Scientist: How does a binder cover exposed leucines while also satisfying the charged side chains around them? That is the problem on this largely helical site of 50S ribosomal protein L7/L12 from Candidatus Mesenet.

The target is: MNSEINEKSSLLEQILSLDLLQAAELAKELENKLGLPLMGSYAHSTQSSVESGSEAPIVEKTEYSVILKEFGSDKKVSIIKAIREIKVSYNQGELTLKGAMDFIGSLPKAVVSNTSKEEAEKIKKMLIDAGASIVELE

The starting minibinder, of 89 residues, is: DIKLIIEFLKLKKKFFKFAKDYIKNGGDKKTIRKKIKIYYKLFQKIGEKIVKAAEKYPEGSKEYKILELLFEVYMALMKILDLIHKKNN

Predicted structure:
């Protein structure tokens, strides 16, 4: 009978969980109806793998890491959003909100590792667009 | 805090209504772009409030768990906004 405090907290969690499900369903509906899924990121597109026979000298790296060093303090949320999306997209681990806040509190740190130069530059641009001040390829 | 949660839920309700109407009826690109700019500003401000509030509470607290869930809803809404933005740009 005495459950009003637990009911308030439980109700809020239930409300937010339903909102999350609604938002996910709506996003999926938008992706399907508007034809804007991330099809090209995982599909084996007609990448010019046939012409990738010319390799860089041994001195030049073939795998790169994208290091986030600094970001604008007023851009914290945008940076958190970008890092979470990048980590999911590139299988570099999944970040909770706490994980993302800890990540940006311990800079400099690699956002991704072992990626191609082209993808590393793409990720660098994503971070710069989100509000990063200093991003380096290693 | 409770005030932030209420503010967010009101914004979410308005945005869901906008998004559902857009999916159903579409709209004039100029009008949609105008609304998208407004929503980006509102979501940027409230996202900063959510993260700032989450920083105040210890990990594992009730307040932090609620704010973390609120942030997950925020991220899902931002995905919707981004999709509408791509279609109209």
């Amino acid at each position: 009978m005495n459950s009003e405090i637990n009911e308030k907290s439980s109700l809020l969690e239930q409300i937010l969980s339903l909102d999350l499900l609604q938002a996910a369903e709506l996003a999926k509906e938008l992706e399907n109806k508007l034809g804007l899924p991330l099809m090209g990121s995982y599909a084996h597109s007609t990448q010019s793998s046939v012409e990738s026979g010319s390799e860089a000298p041994i001195v030049e790296k073939t795998e790169y890491s994208v290091i986030l060093k600094e970001f604008g303090s007023d851009k914290k949320v945008s940076i958190i959003k970008a890092i979470r999306e990048i980590k999911v997209s590139y299988n570099q681990g999944e970040l909770t909100l706490k994980g993302a806040m800890d990540f940006i509190g311990s800079l400099p740190k690699a956002v991704v590792s072992n990626t191609s130069k082209e993808e590393a530059e793409k990720i660098k641009k994503m971070l710069i667009d989100a509000g990063a001040s200093i991003v380096e390829l290693e | 805090d409770i005030k932030l949660i209420i503010e967010f839920l009101k914004l979410k309700k308005k945005f869901f209504k906008f998004a559902k109407d857009y999916i159903k009826n579409g709209g004039d690109k100029k009008t949609i772009r105008k609304k998208i700019k407004i929503y980006y500003k509102l979501f940027q401000k409230i996202g900063e409030k959510i993260v700032k509030a989450a920083e105040k509470y210890p990990e594992g607290s009730k307040e932090y768990k609620i704010l973390e869930l609120l942030f997950e809803v925020y991220m899902a809404l931002m995905k919707i906004l981004d999709l509408i933005h791509k279609k109209n740009n």

Colleague: The structures and binding effects here are all model predictions, and experiments might show something different.

Scientist: True or false: with p.Ile23Leu + p.Glu72Leu + p.Val73Ile + p.Lys79Arg, the binder binds less well than at the start.

Colleague: False; it is predicted to bind better and becomes the current lead. Leu23 stays against target Glu29, Leu30 and Lys33, adding a backbone hydrogen bond to Lys33. Leu72 gives up a salt bridge to target Arg84 but keeps touching Leu20. Ile73 brings more hydrocarbon to target Leu16, Asp19 and Leu20, and Arg79 preserves the bridge to target Glu31. Better leucine coverage may help, though no substitution is isolated.

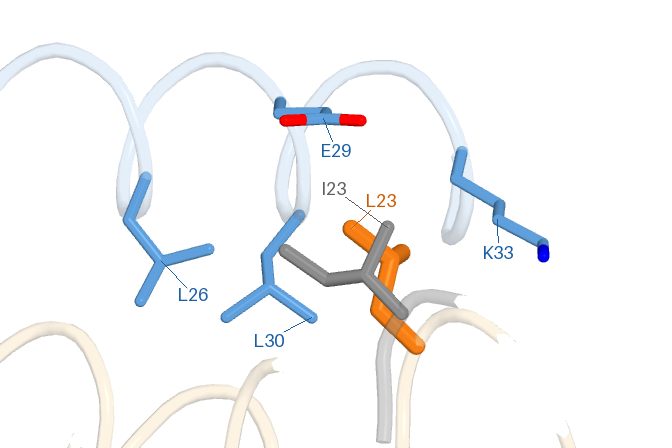
Binder p.Ile23Leu, with the old side chain gray and the new orange, beside target Leu26, Glu29, Leu30 and Lys33 in blue. In every panel, a dashed line is a polar contact in that particular model; a bond that most other predictions lack is treated as absent in the text.

Scientist: Is p.Leu69Lys + p.Leu72Glu + p.Ile73Val + p.Arg79Lys a downgrade from the current lead?

Colleague: Yes, a large predicted downgrade. Three substitutions restore starting residues: Glu72 regains target Arg84 but leaves Leu20, Val73 keeps its partners, and Lys79 loses target Glu31. The new Lys69 trades target Glu13 for a hydrogen bond to Ser17, placing a charge by Leu16, which may be costly.

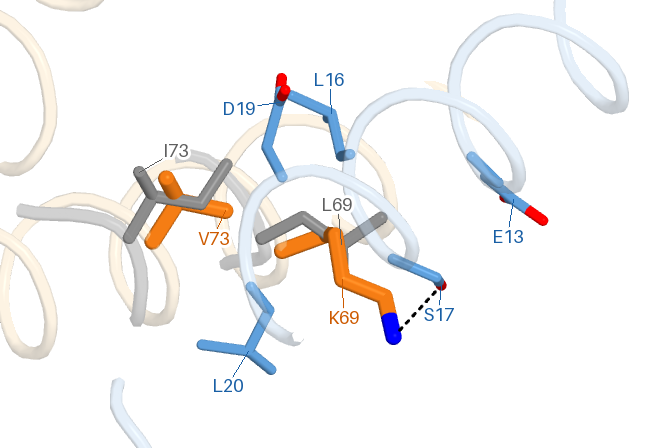
Binder p.Ile73Val + p.Leu69Lys with target Glu13, Leu16, Ser17, Asp19 and Leu20.

Scientist: Does p.Lys20Arg + p.Leu23Ser + p.Lys24Arg + p.Ile84Asp disrupt association?

Colleague: Yes, predicted association weakens, and the binder shifts. Arg20 leaves target Leu26, Ser23 and Asp84 both leave target Leu30, and binder position 24 has no lasting contact either way. Small polar groups probably cover these leucines poorly.

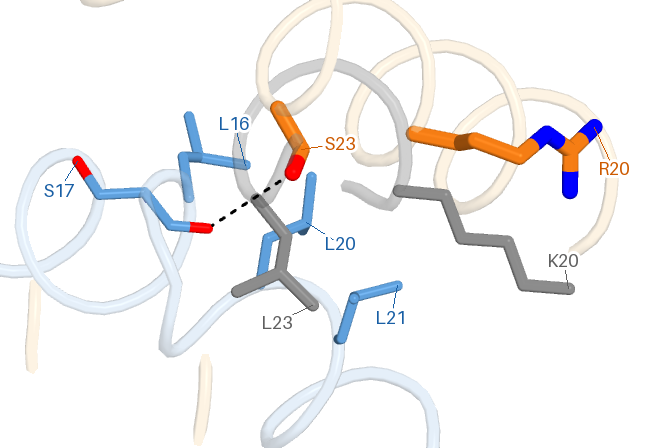
Binder p.Leu23Ser + p.Lys20Arg, with the old binder laid onto the new pose, and target Leu16, Ser17, Leu20 and Leu21.

Scientist: How does p.Leu23Phe + p.Leu72Ile + p.Met75Asp + p.Arg79Met fare?

Colleague: Far worse in the prediction, with no reliable placement from which to read new contacts. In the lead, Met75 lies along target Lys81, Arg84 and Glu85, and Arg79 pairs with target Glu31. Aspartate lacks methionine's reach, and methionine cannot form a salt bridge. Reshaping the contacts with target Leu30 and Leu20 could also contribute.

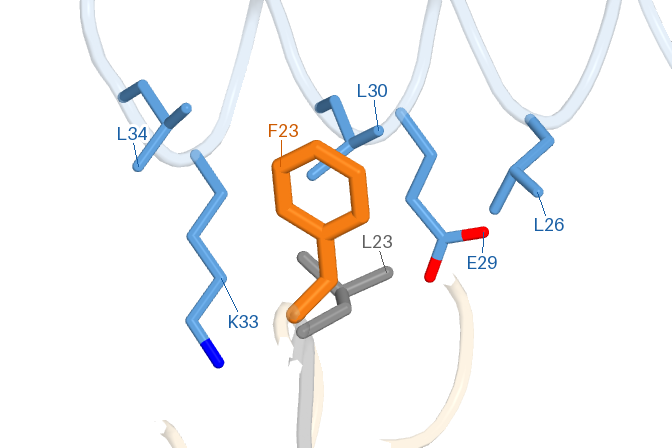
Binder p.Leu23Phe, laid onto the earlier design's pose, with target Leu26, Glu29, Leu30, Lys33 and Leu34.

Scientist: True or false: p.Leu23Gln + p.Val51Leu + p.Leu77Ile + p.Ile84Gln weakens binding.

Colleague: True, predicted binding is much weaker, and the arrangement is uncertain. Glutamines replace nonpolar residues that cover target Leu30, plausibly a poor trade. Leu51 might also crowd the space Val51 fills among target Val77, Ile80 and Met101. The lead's Leu77 only grazes target Ala23.

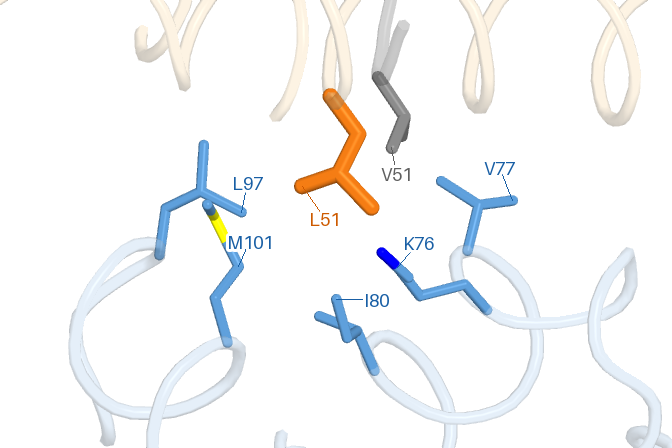
Binder p.Val51Leu with target Val77, Ile80, Leu97 and Met101.

Scientist: Should p.Phe71Glu + p.Arg79His count as a downgrade?

Colleague: Yes, a severe one as modelled, without a dependable bound structure. The lead's Phe71 sits among target Val77, Ile80, Lys81, Arg84 and Leu97. Glutamate there would likely pay to shed water without replacing the ring's surface. Histidine, shorter than arginine and mostly neutral, is also a doubtful partner for target Glu31.

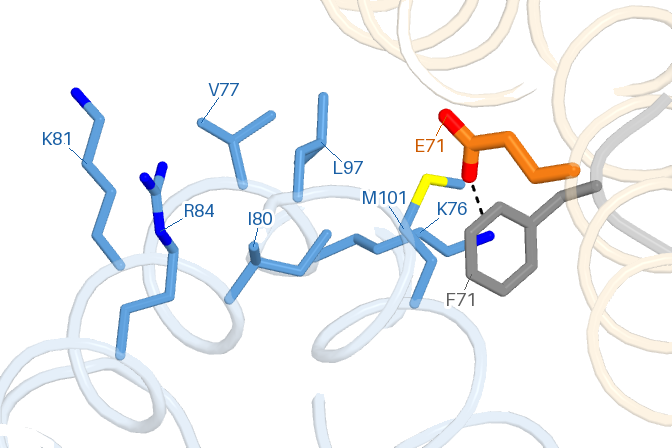
Binder p.Phe71Glu with target Val77, Ile80, Lys81, Arg84 and Leu97.

Scientist: Does p.Glu68Ile + p.Leu69Lys disrupt association?

Colleague: Yes, badly in the prediction, which settles on no trustworthy pose. The lead's Glu68 bridges to target Arg84 and hydrogen-bonds to the backbone of target Leu97; an isoleucine side chain can do neither. Lys69 again replaces a leucine that covers target Leu16, making it suspect, although it has not been tried alone.

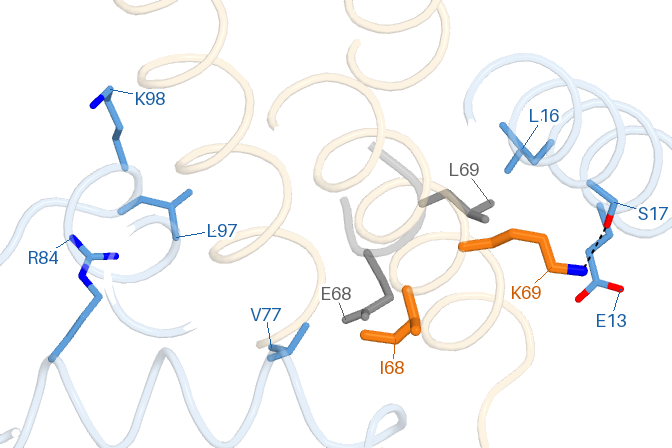
Binder p.Leu69Lys + p.Glu68Ile with target Glu13, Leu16, Arg84 and Leu97.

Scientist: How does p.Lys20Pro + p.Lys62Ala + p.Lys65Glu + p.Met75Ile compare with the current lead?

Colleague: This mutant is predicted to fare worse. Ala62 loses target Ser9, the charge reversal at 65 removes a bridge to target Glu13, and Ile75 keeps target Lys81 and Glu85 but misses Arg84. Pro20 still touches target Leu26, though proline may strain the binder's first helix.

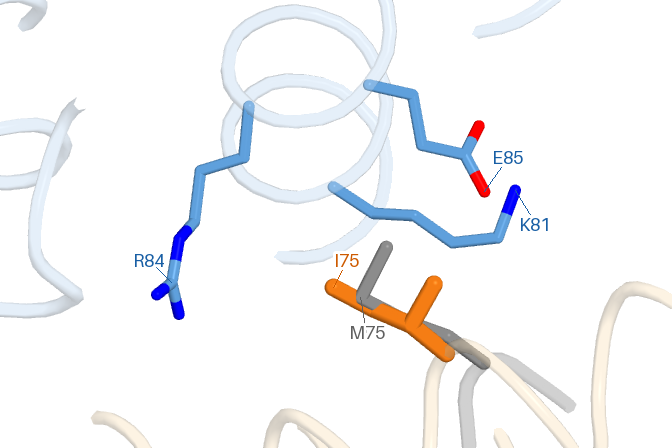
Binder p.Met75Ile with target Lys81, Arg84 and Glu85.

Scientist: True or false: with p.Tyr22Trp + p.Leu83Trp, the binder no longer binds as well.

Colleague: False; predicted binding is about equal, and the lead stays. Trp22 leaves target Leu30 and just brushes Leu34, while Trp83 moves from target Glu31 and Leu36 onto Leu30 and Leu34. The larger rings seem to redistribute contact without net benefit.

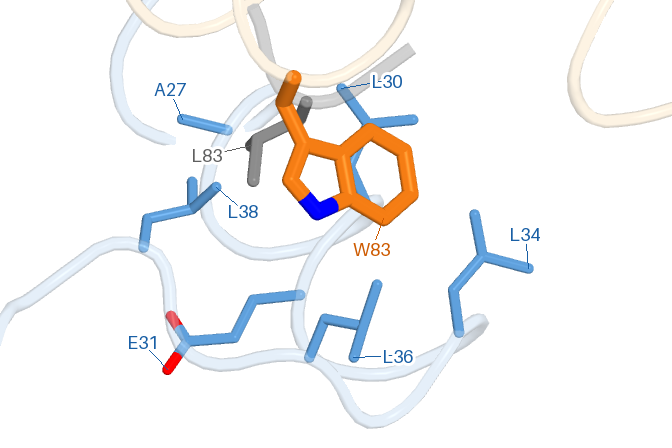
Binder p.Leu83Trp with target Leu30, Glu31, Leu34 and Leu36.

Scientist: Is p.Leu9Lys + p.Ala76Lys a step down?

Colleague: No, a predicted upgrade, and it becomes the current lead. Leu9 hardly reaches target Leu16 and Asp19, whereas Lys9 forms a salt bridge with Asp19. Binder Lys76 keeps alanine's contact with target Ala23 and adds Ala24, presumably through its hydrocarbon stem. Either substitution could supply the gain.

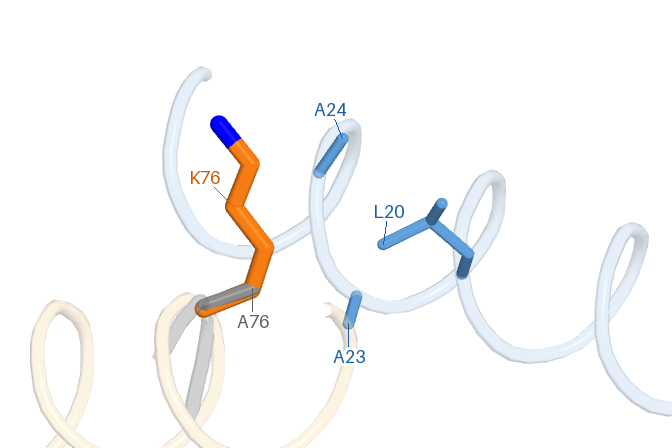
Binder p.Ala76Lys with target Leu20, Ala23 and Ala24.

Scientist: Does p.Glu48Trp + p.Tyr64Asp + p.Leu72Gln + p.Lys76Ile disrupt association?

Colleague: No, predicted association improves, and this mutant takes over as lead. In the binder's second helix, Trp48 extends the contact with target Val77 to target Asp74 and Lys76. Binder Ile76 adds target Leu20 to Ala23 and Ala24, while Gln72 stays on that leucine. Asp64 still touches target Lys98 but loses tyrosine's hydrogen bonds to the target backbone. The added nonpolar surface may outweigh that loss.

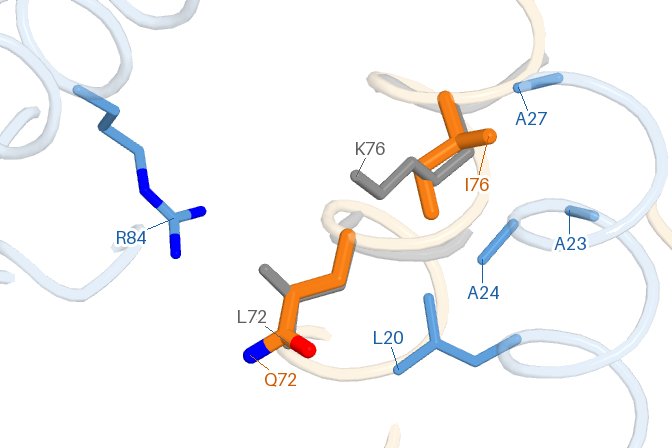
Binder p.Lys76Ile + p.Leu72Gln with target Leu20, Ala23, Ala24 and Arg84.

Scientist: Briefly, how does p.Lys9Trp + p.Lys20Tyr + p.Glu55Ala + p.Ile76Val fare?

Colleague: Much worse, as computed, and its position on the target is unresolved. It removes the charges that pair binder Lys9 with target Asp19 and binder Glu55 with target Lys76. Valine also offers less surface to target Leu20, and tyrosine replaces a lysine resting on target Leu26. Any of these might matter.

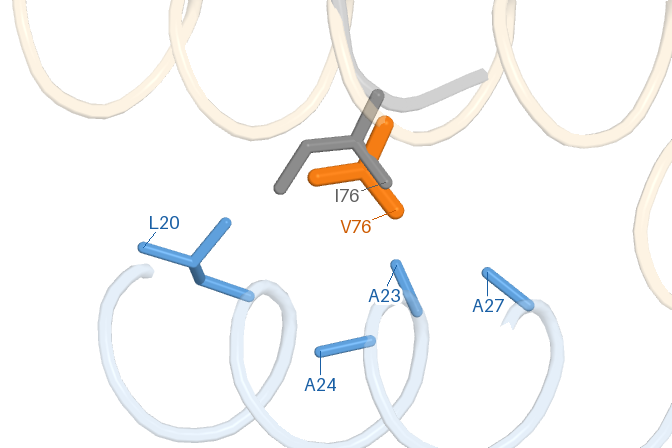
Binder p.Ile76Val with target Leu20, Ala23, Ala24 and Ala27.

Scientist: True or false: p.Leu23Phe + p.Leu69Ala + p.Gln72Asn + p.Leu83Val binds less well than the current lead.

Colleague: True, by prediction. Phe23 keeps target Leu30 but loses Glu29 and Lys33, and Ala69 loses target Glu13. Asn72 exchanges target Leu20 for a hydrogen bond to Arg84, while Val83 exchanges target Glu31 for Leu34. The ring may fit poorly, and the shorter side chains probably cover less.

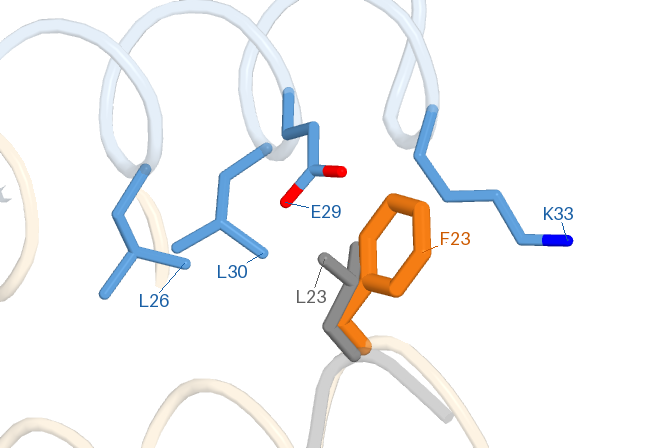
Binder p.Leu23Phe with target Leu26, Glu29, Leu30 and Lys33.

Scientist: Would you call p.Asp64Tyr + p.Ile73Val + p.Ile76Ala + p.Leu83Ile a downgrade?

Colleague: Yes, a steep predicted one. Val73 loses target Leu16, and Ala76 scarcely reaches target Leu20 and Ala23. Tyr64 recovers a hydrogen bond to the backbone of target Lys98, and Ile83 swaps target Leu36 for Ala27 and Leu30. Trimming the middle of the binder's third helix is a plausible cause.

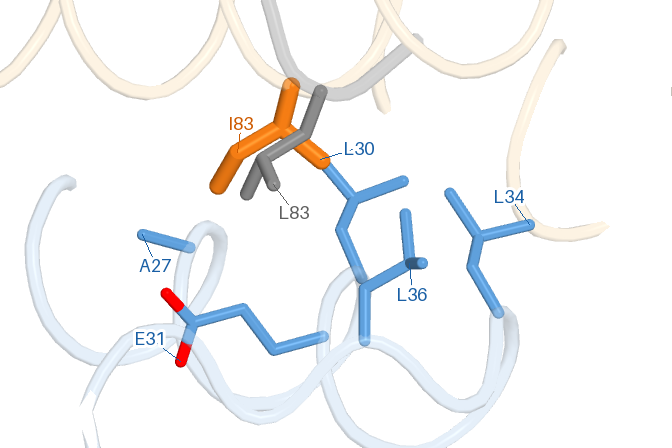
Binder p.Leu83Ile with target Ala27, Leu30, Glu31 and Leu36.

Scientist: Does p.Ile73Trp + p.Arg79Lys interfere with association?

Colleague: Yes, modelled association is weaker. Trp73 touches target Ala23 instead of Leu16, and binder Lys9 loses its bridge to target Asp19, perhaps through crowding. The shorter Lys79 only skims target Glu31, where arginine makes a salt bridge.

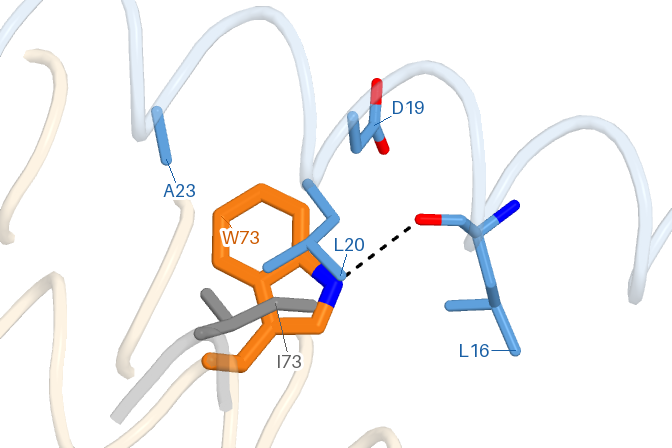
Binder p.Ile73Trp with target Leu16, Asp19, Leu20 and Ala23.

Scientist: How does p.Tyr22His + p.Glu55Leu + p.Lys65Glu + p.Leu69Val fare?

Colleague: It is predicted to fare far worse. Leu55 keeps target Met101 but forfeits the bridge to target Lys76, and Glu65 puts a negative charge near target Glu13. Val69 loses that glutamate, and His22 leaves target Leu34. Poorer charge matching probably compounds the thinner packing.

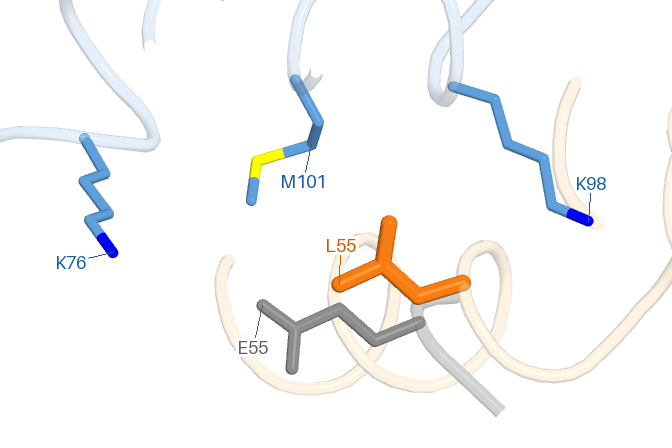
Binder p.Glu55Leu with target Lys76, Lys98 and Met101.

Scientist: True or false: p.Leu70Phe + p.Ile76Phe + p.Leu77Ile + p.Lys86Gln weakens binding.

Colleague: True, weaker binding is expected. Phe70 retains target Leu16, and Phe76 retains target Leu20, Ala23 and Ala24, so their contacts don't explain it. Ile77 loses a faint touch on target Ala23, Gln86 largely withdraws from target Leu36, and binder Lys12 loses its hydrogen bond to target Gln22.

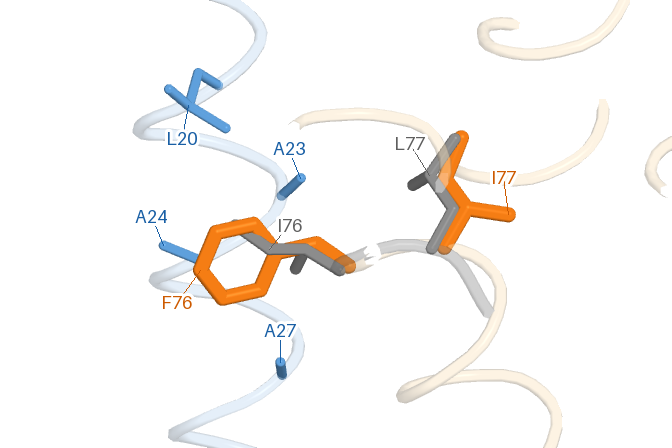
Binder p.Ile76Phe + p.Leu77Ile with target Leu20, Ala23, Ala24 and Ala27.

Scientist: Is p.Val51Thr + p.Glu59Val + p.Leu67Ile + p.Tyr74His a downgrade?

Colleague: Yes, a large one in the prediction. Thr51 keeps target Met101 but loses Ile80. His74 and Val59 retain only faint contact with target Val77 and Lys98, respectively, while Ile67, like leucine, just grazes target Leu97. Added polarity at 51 and 74 probably suits this nonpolar patch badly.

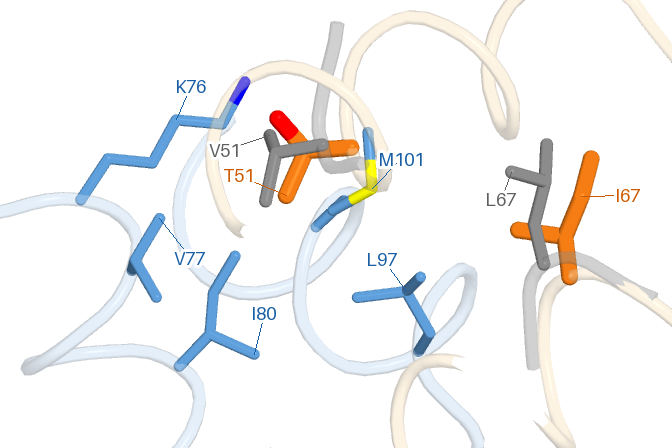
Binder p.Val51Thr + p.Leu67Ile with target Val77, Ile80, Leu97 and Met101.

Scientist: Which design comes out best overall?

Colleague: The lead carrying p.Leu9Lys + p.Ile23Leu + p.Glu48Trp + p.Tyr64Asp + p.Glu72Gln + p.Val73Ile + p.Ala76Ile + p.Lys79Arg relative to the start. It is predicted to bind far better than the starting design, with a confidently modelled interface.

Its sequence is: DIKLIIEFKKLKKKFFKFAKDYLKNGGDKKTIRKKIKIYYKLFQKIGWKIVKAAEKYPEGSKEDKILELLFQIYMILMRILDLIHKKNN

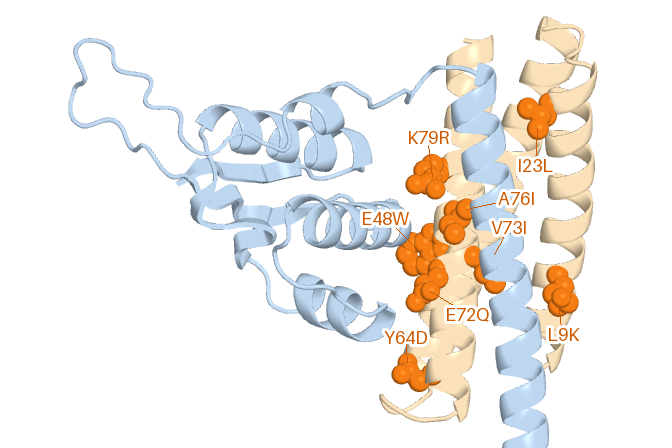
The whole final complex, with the target pale blue, the binder pale orange and side chains that differ from the start as orange spheres.

Scientist: So what does this target want from a binder?

Colleague: The predictions favor nonpolar coverage of two regions. Along the target's stretch from Leu16 to Leu30, they favor medium aliphatic side chains at binder positions 23, 69, 73 and 76, alongside the unvaried Phe16 and Ile80. Around target Val77, Ile80 and Leu97, they favor binder Val51 and the aromatics Trp48, Phe71 and Tyr74, with the long Met75 nearby.

They also favor complementary charges at the edges: binder Lys9 and Lys12 for target Asp19, binder Arg79 for target Glu31, binder Glu55 for target Lys76, and binder Glu68 for target Arg84.

On the binder, they argue against polar residues at 23, 51, 71 and 84, lysine at 69, glutamate at 65, shrinking 69, 73 or 76, and large rings at 23, 73 or 76. Every mutant combines substitutions, so each single-position preference remains an inference.